Q: The target is a DUF7793 domain-containing protein from Flavobacteriales: MKAQNFDIETKISFITKLDDDMVRVEVKKNVEPELEDLEENYNAYQTLFKAQRLYFLIVFNEGSNTSLEVRNQFASQKRSSFKIAEAIVVQSMPHKLIANFVLKVQKPKHKMQVFNNEKEALDWLLYQRENQTK

The starting design is a 70-residue minibinder: SIEDDLTDEELREYLEKDLKEKKEVLKEMKEFYKENKDKWDPDVLRALMRLIRHVEEIIKEIKERLKELQ

Predicted structure:
């Protein structure tokens, strides 16, 4: 368990408000999220944020089932209009390659990209936010 | 979903394209599994196999929907 300071803990994650419109979601080890768990996270976002749409930094921990977690994150698209852009951080190059297969299968409508480095993922989100109006 | 706003003809074309793309991704995933099954961590391999099974189910569903549009 490598959780740091966070604003809200849900069953499946540690959630941190990074900015008025940007959230970091650290997914716990060895979880298999169900729809009600994803709804709990959505309610947590509503508690922390007044903004109607958010930038998401999703961080998967070592030992998590990364392809399943990425698929489940996409499956929570019930409120996909809530997501402006989503950067997904996985732990290794093999995990990144598998997550990219998930994205090819699910074809999310919002901007999504997979990284194996959290700093690069955050930089990408900041770039997307700077260029949103285009 | 995007599909809800399509005519039957447009939906058939969308599904045929989606089917082709899913079959190509499935082939890539299976080749990737074979190439790496002796090298990678079991958790990674399990994740890939679950995705393969999921895509196989998606393909089955697309084929069934195409039959309904005949």
């Amino acid at each position: 368990m490598k959780a740091q300071n966070f604003d809200i803990e849900t069953k499946i994650s540690f959630i941190t408000k990074l900015d008025d419109d940007m959230v970091r979601v650290e997914v716990k080890k060895n979880v298999e999220p169900e729809l009600e768990d994803l709804e709990e996270n959505y309610n947590a976002y509503q508690t922390l944020f007044k903004a109607q749409r958010l930038y998401f930094l999703i961080v998967f921990n070592e030992g998590s089932n990364t392809s399943l977690e990425v698929r489940n994150q996409f499956a929570s698209q019930k409120r996909s209009s809530f997501k402006i852009a989503e950067a997904i951080v996985v732990q290794s190059m093999p995990h990144k390659l598998i997550a990219n297969f998930v994205l090819k299968v699910q074809k999310p409508k919002h901007k999504m990209q997979v990284f194996n480095n959290e700093k690069e993922a955050l930089d990408w989100l900041l770039y997307q936010r700077e260029n949103q109006t285009k | 979903s995007i599909e809800d706003d399509l005519t039957d003809e447009e939906l058939r074309e969308y599904l045929e394209k989606d089917l082709k793309e899913k079959k190509e991704v499935l082939k890539e995933m299976k080749e990737f599994y074979k190439e790496n099954k002796d090298k990678w961590d079991p958790d990674v391999l399990r994740a890939l196999m679950r995705l393969i099974r999921h895509v196989e189910e998606i393909i089955k569903e697309i084929k069934e929907r195409l039959k309904e549009l005949q």

Where do they meet?

A: Mainly along a target helix bearing P94, L97, I98, F101, V102 and V105. Two binder helices and a loop cover this hydrophobic face, while binder E21, E28 and R50 form salt bridges with target K107, K104 and E32, respectively. These structures and every change in binding are computed, with no confirmation by measurement.

Q: Binder H54 has no steady contact with the target. Does binding survive H to Y at position 54 intact?

A: Yes, it is predicted to stay about the same. The tyrosine lies against target L68 and E69 and hydrogen-bonds to N72, but those contacts bring no clear advantage. Only improvements are carried forward, so the starting design stays.

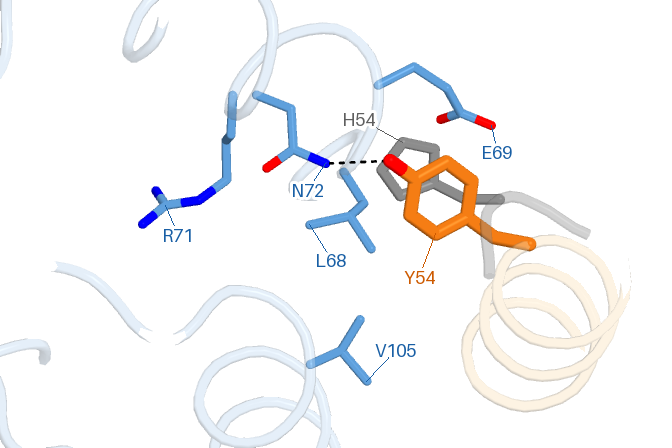
H to Y at position 54, with the old side chain gray, the new one orange, and target L68, E69, R71, N72 and V105 blue. Here and below, any dashes link polar atoms that lie close in one sampled model; only those that persist from model to model count as bonds in the text.

Q: Binder M29 rests on target F101. What does M to A at position 29 do to the strength of the complex?

A: Nothing notable, by prediction. Alanine still reaches F101, so methionine's extra length seems dispensable.

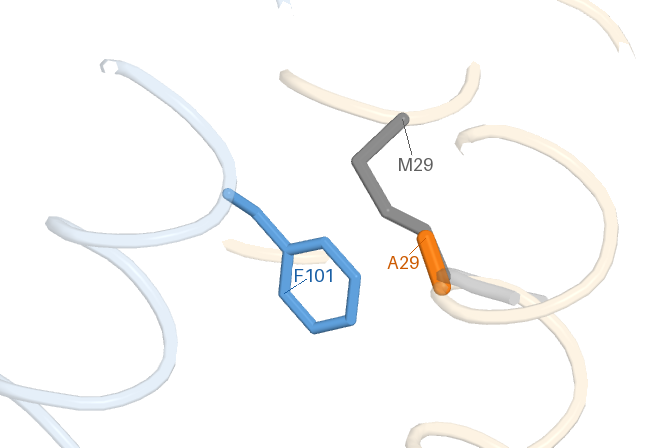
M to A at position 29, beside target F101.

Q: Binder I2 sits in a loop without a lasting target contact. Could you check whether I to Y at position 2 gives the target a stronger partner?

A: No, an equivalent one is predicted. Tyrosine finds no stable contact either.

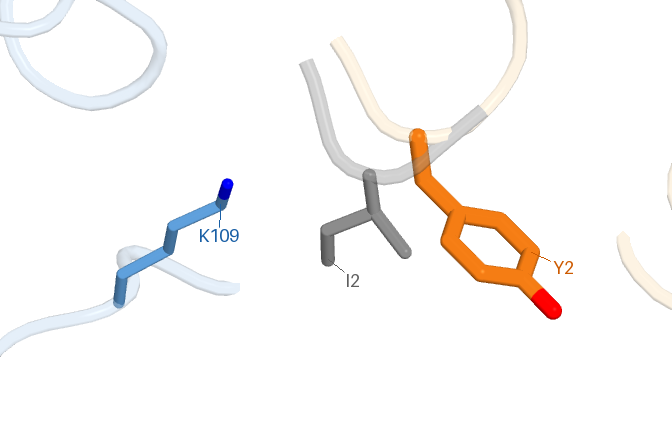
I to Y at position 2, with target K109.

Q: Does binding survive I to W at position 2, in that same loop?

A: Yes, intact in the model. Even this larger ring fails to engage the target, which probably explains the indifference.

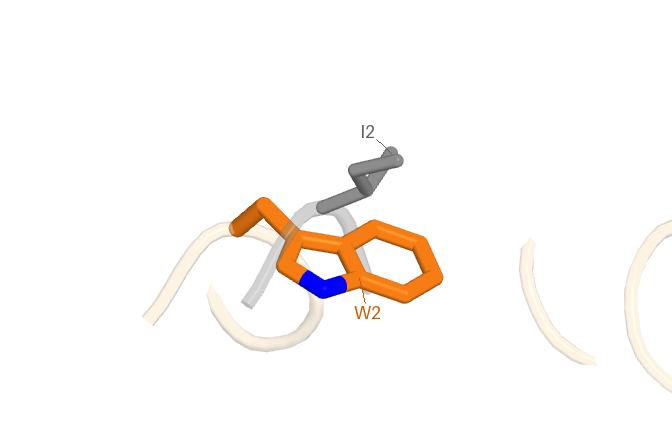
I to W at position 2, with the old binder laid onto the new pose and no target residue close enough to draw.

Q: Binder A47, in the second helix, makes no steady contact. What does A to V at position 47 do to the complex?

A: Its predicted strength hardly moves. Valine meets target I98 while binder V44 loses that contact, so one may simply replace the other.

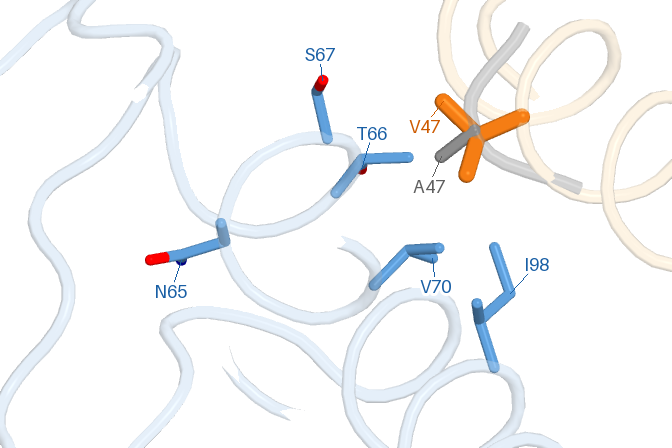
A to V at position 47, among target N65, T66, S67, V70 and I98.

Q: Binder V55 sits against target V105. Does V to W at position 55 make a stronger partner than the best design so far?

A: No, a far weaker one is predicted. This candidate cannot be placed reliably on the target, so its contacts are unknown. The bulky indole plausibly overfills a space suited to valine.

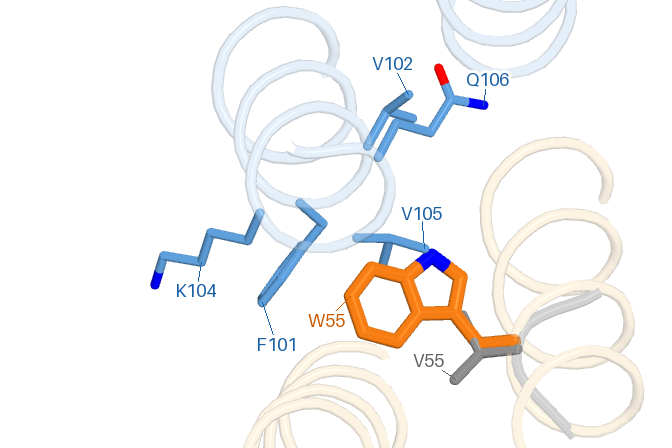
V to W at position 55, laid onto the earlier design's pose, with target F101, V102, K104, V105 and Q106.

Q: Binder D43, in the second helix, has no regular target partner. Does binding survive D to Q at position 43?

A: Yes, it is expected to hold level. Glutamine only grazes target G63, and the lost negative charge appears unimportant.

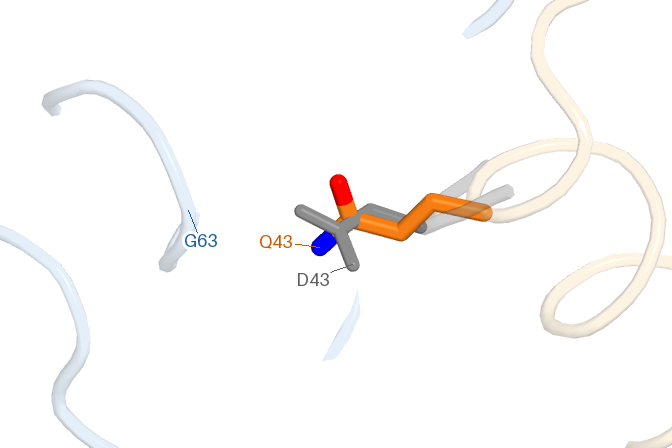
D to Q at position 43, near target G63.

Q: Binder L48 presses on target I98. What does L to W at position 48 do to the strength of the complex?

A: It weakens it greatly in the prediction. Tryptophan reaches target L97, I98 and F101, but binder V44 loses target H95 and I98. The ring may disturb the fit between the helices, despite touching more of the target.

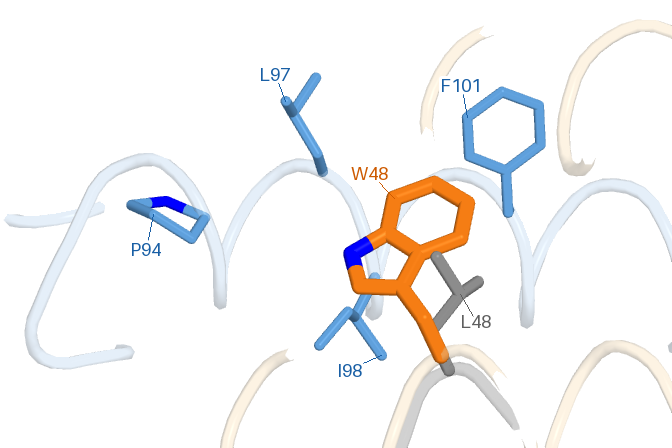
L to W at position 48, facing target P94, L97, I98 and F101.

Q: Binder D18, in the first helix, lacks a steady contact. Could you check whether D to G at position 18 makes a stronger partner?

A: No, a comparable one, as modelled. Glycine makes no lasting contact. Binder K22 no longer sits near the like charge of target K107, but any relief seems too small to matter.

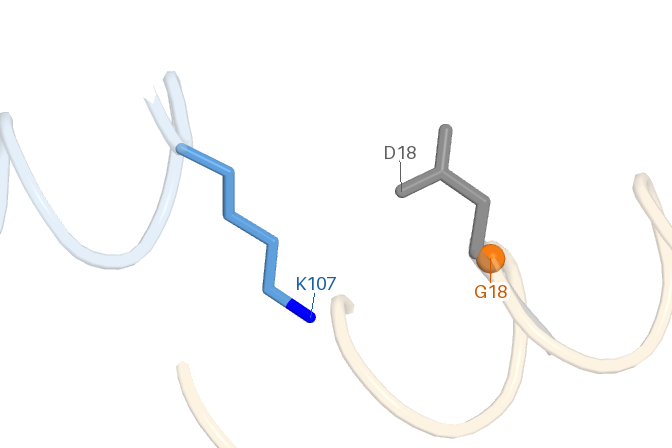
D to G at position 18, with target K107.

Q: Back at the unengaged binder H54, does binding survive H to N at position 54?

A: Yes, with little predicted change. Asparagine also stays free of the target, so the interface presumably gains and loses little.

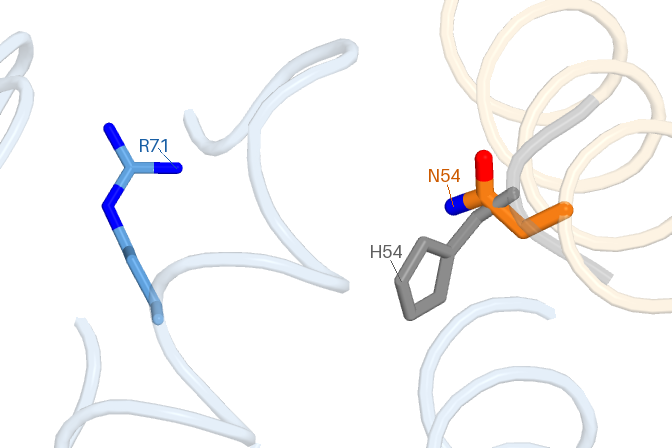
H to N at position 54, near target R71.

Q: Binder E28 touches target F101 and forms a salt bridge with K104. What does E to Y at position 28 do to the complex?

A: It is predicted to weaken it. Tyrosine keeps the F101 contact but has no negative charge for K104, and the missing salt bridge is the likely cost.

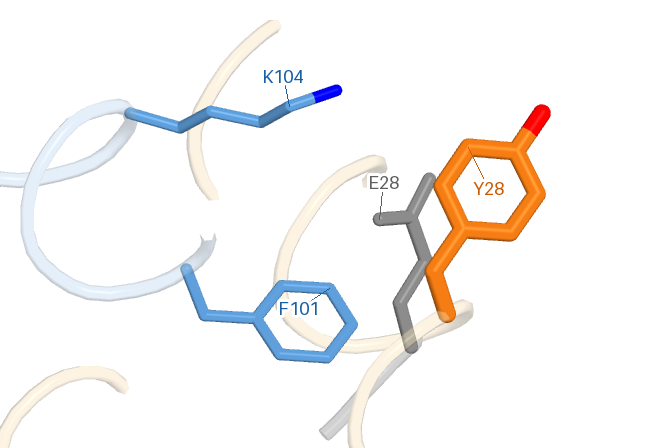
E to Y at position 28, beside target F101 and K104.

Q: Binder V25 leans on target K104. Does V to G at position 25 give the target a stronger partner?

A: No, a much weaker one by computation, with no dependable bound arrangement. Glycine removes the packing side chain and tends to destabilize helices, and either effect could be responsible.

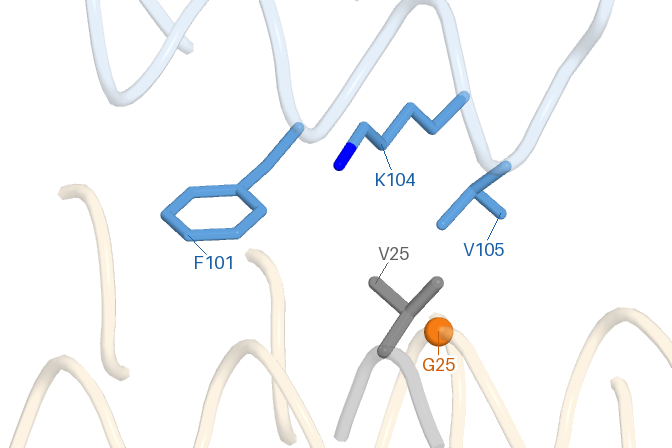
V to G at position 25, with target F101, K104 and V105.

Q: Binder A47 still has no steady partner. Does binding survive A to L at position 47 intact?

A: Yes, and it is predicted to improve, making this candidate the best design so far. Leucine settles against target N65, although binder V44 loses target H95 and I98. Its reach probably helps, since neither alanine nor valine makes that N65 contact.

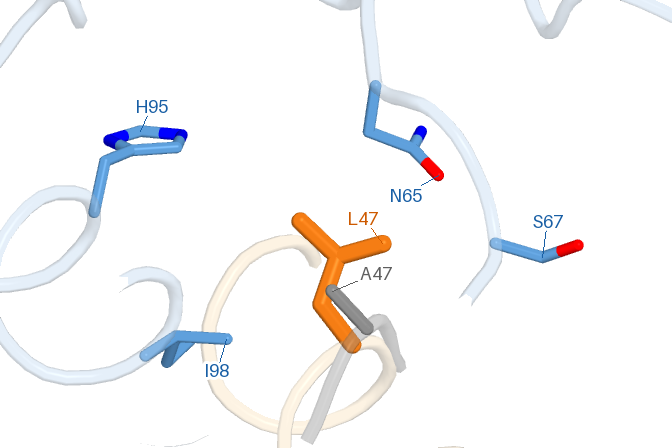
A to L at position 47, among target N65, S67, H95 and I98.

Q: With L47 carried forward, binder D18 just brushes target K107. What does D to W at position 18 do to the complex?

A: It sharply weakens predicted binding. Tryptophan finds no steady contact, binder H54 loses target E69, and binder V44 regains target H95 and I98. These shifts don't explain so large a drop, and glycine's earlier tolerance argues against charge loss alone.

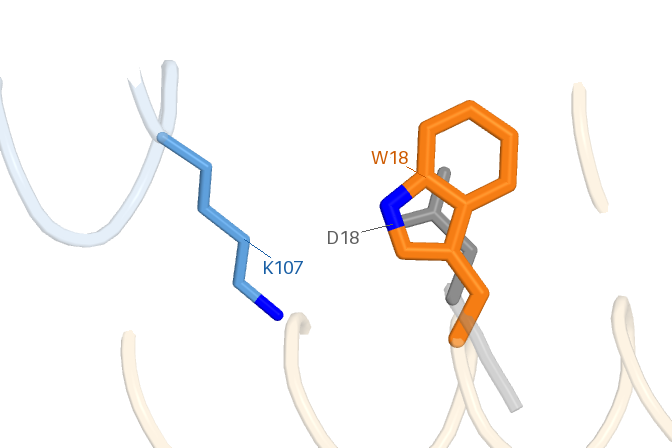
D to W at position 18, with target K107.

Q: Binder E21 pairs with target K107. Could you check whether E to D at position 21 makes a stronger partner than the best design so far?

A: No, an equivalent one is expected. The shorter acid keeps the salt bridge, suggesting that its exact length matters little.

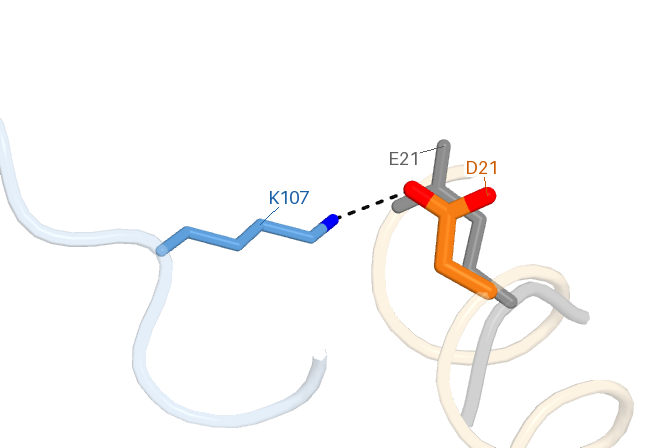
E to D at position 21, beside target K107.

Q: In the L47 design, binder H54 now lies against target L68 and E69. Does binding survive H to A at position 54?

A: Yes, and the prediction improves, so this substitution is kept too. Alanine only skims those two residues. A small, helix-favoring side chain may let the surfaces settle together more easily. Tyrosine and asparagine brought no gain, though neither was paired with L47.

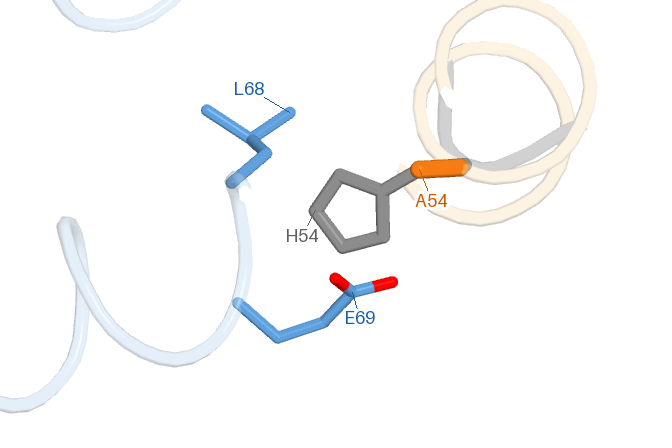
H to A at position 54, facing target L68 and E69.

Q: Binder L47 rests on target N65. What does L to F at position 47 do to the strength of the complex?

A: It weakens it in the model, so leucine stays. Phenylalanine touches target N65 and I98, binder W40 gains target I98, and binder V44 loses target P94. The ring may be large enough to displace neighboring packing.

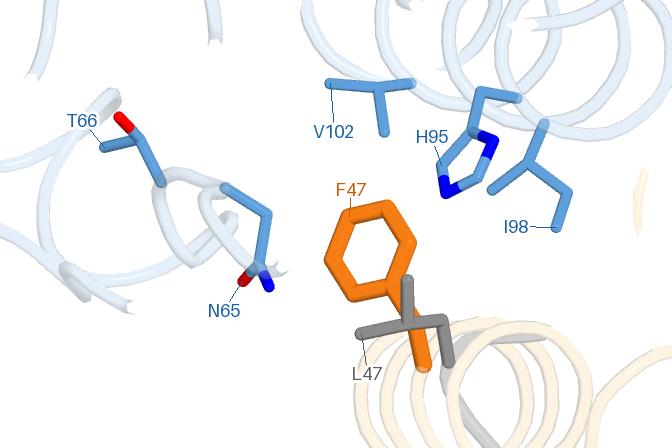
L to F at position 47, among target N65, T66, H95, I98 and V102.

Q: Binder R53, in the second helix, has no persistent target contact. Does R to H at position 53 make a stronger partner?

A: No, a similar one is predicted. Histidine makes no steady contact either, consistent with a position outside the interface.

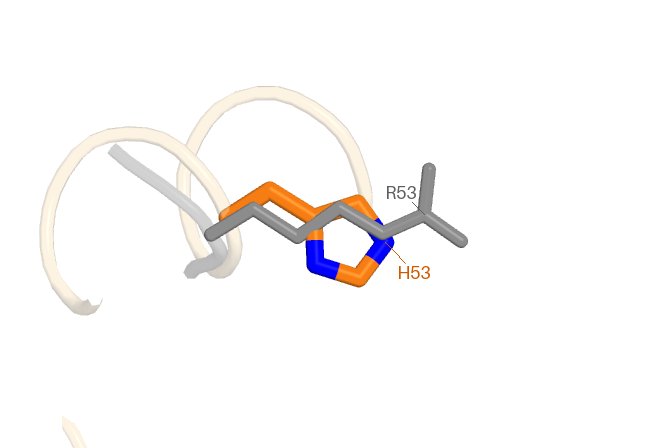
R to H at position 53, with no target residue close enough to draw.

Q: Binder I2 remains unengaged in its loop. Does binding survive I to V at position 2?

A: Yes, predicted binding is essentially unchanged. Valine grazes target K109, apparently too lightly to help.

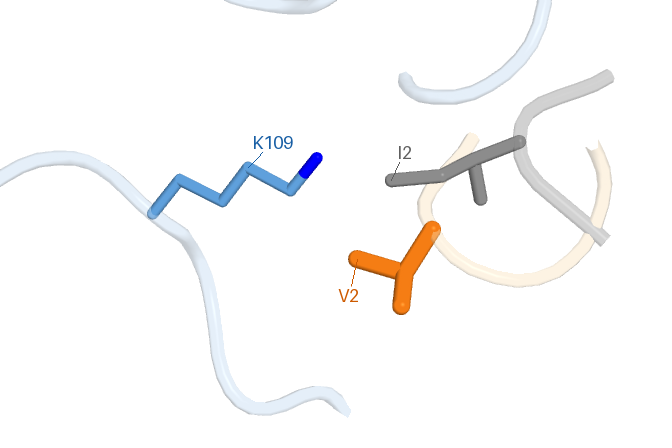
I to V at position 2, near target K109.

Q: Which design comes out best overall?

A: The one combining A to L at position 47 with H to A at position 54. It is predicted to bind far better than the starting design, with a confidently modelled interface.

Its sequence is: SIEDDLTDEELREYLEKDLKEKKEVLKEMKEFYKENKDKWDPDVLRLLMRLIRAVEEIIKEIKERLKELQ

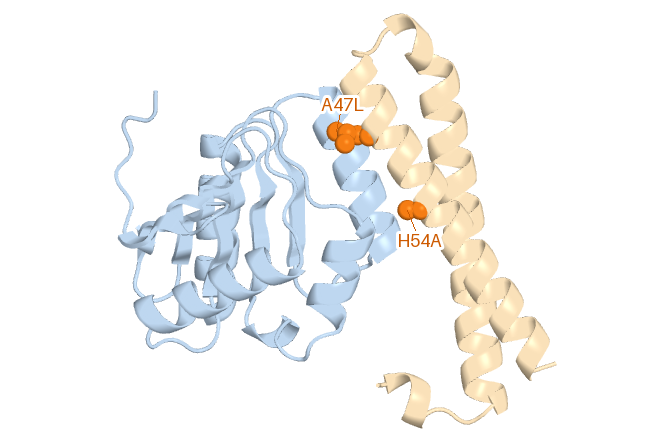
The whole final complex, with the target pale blue, the binder pale orange, and the substituted L47 and A54 side chains as orange spheres.

Q: What does this target want from a binder?

A: The predictions favor a closely fitted hydrophobic face. From the binder's first helix, V25 meets target K104 and V105, while M29 and F32 cover target F101. Binder W40 lies on target P94 and L97. From the second helix, V44 meets target P94, L48 meets target I98, L51 meets target L68, F101 and V102, and V55 meets target V105.

Around that face, they favor complementary charges: glutamate at binder position 28 for target K104, and either acid at 21 for target K107. Binder R50 pairs with target E32, though its importance, like that of binder F32, W40, V44 and L51, is inferred from contacts alone.

They also favor leucine at binder position 47 and, alongside it, a small alanine at 54. They disfavor tryptophan at 18, 48 or 55, phenylalanine at 47, glycine at 25, and trading the acid at 28 for tyrosine. On this surface, a side chain of the fitting size appears to count for more than extra contacts.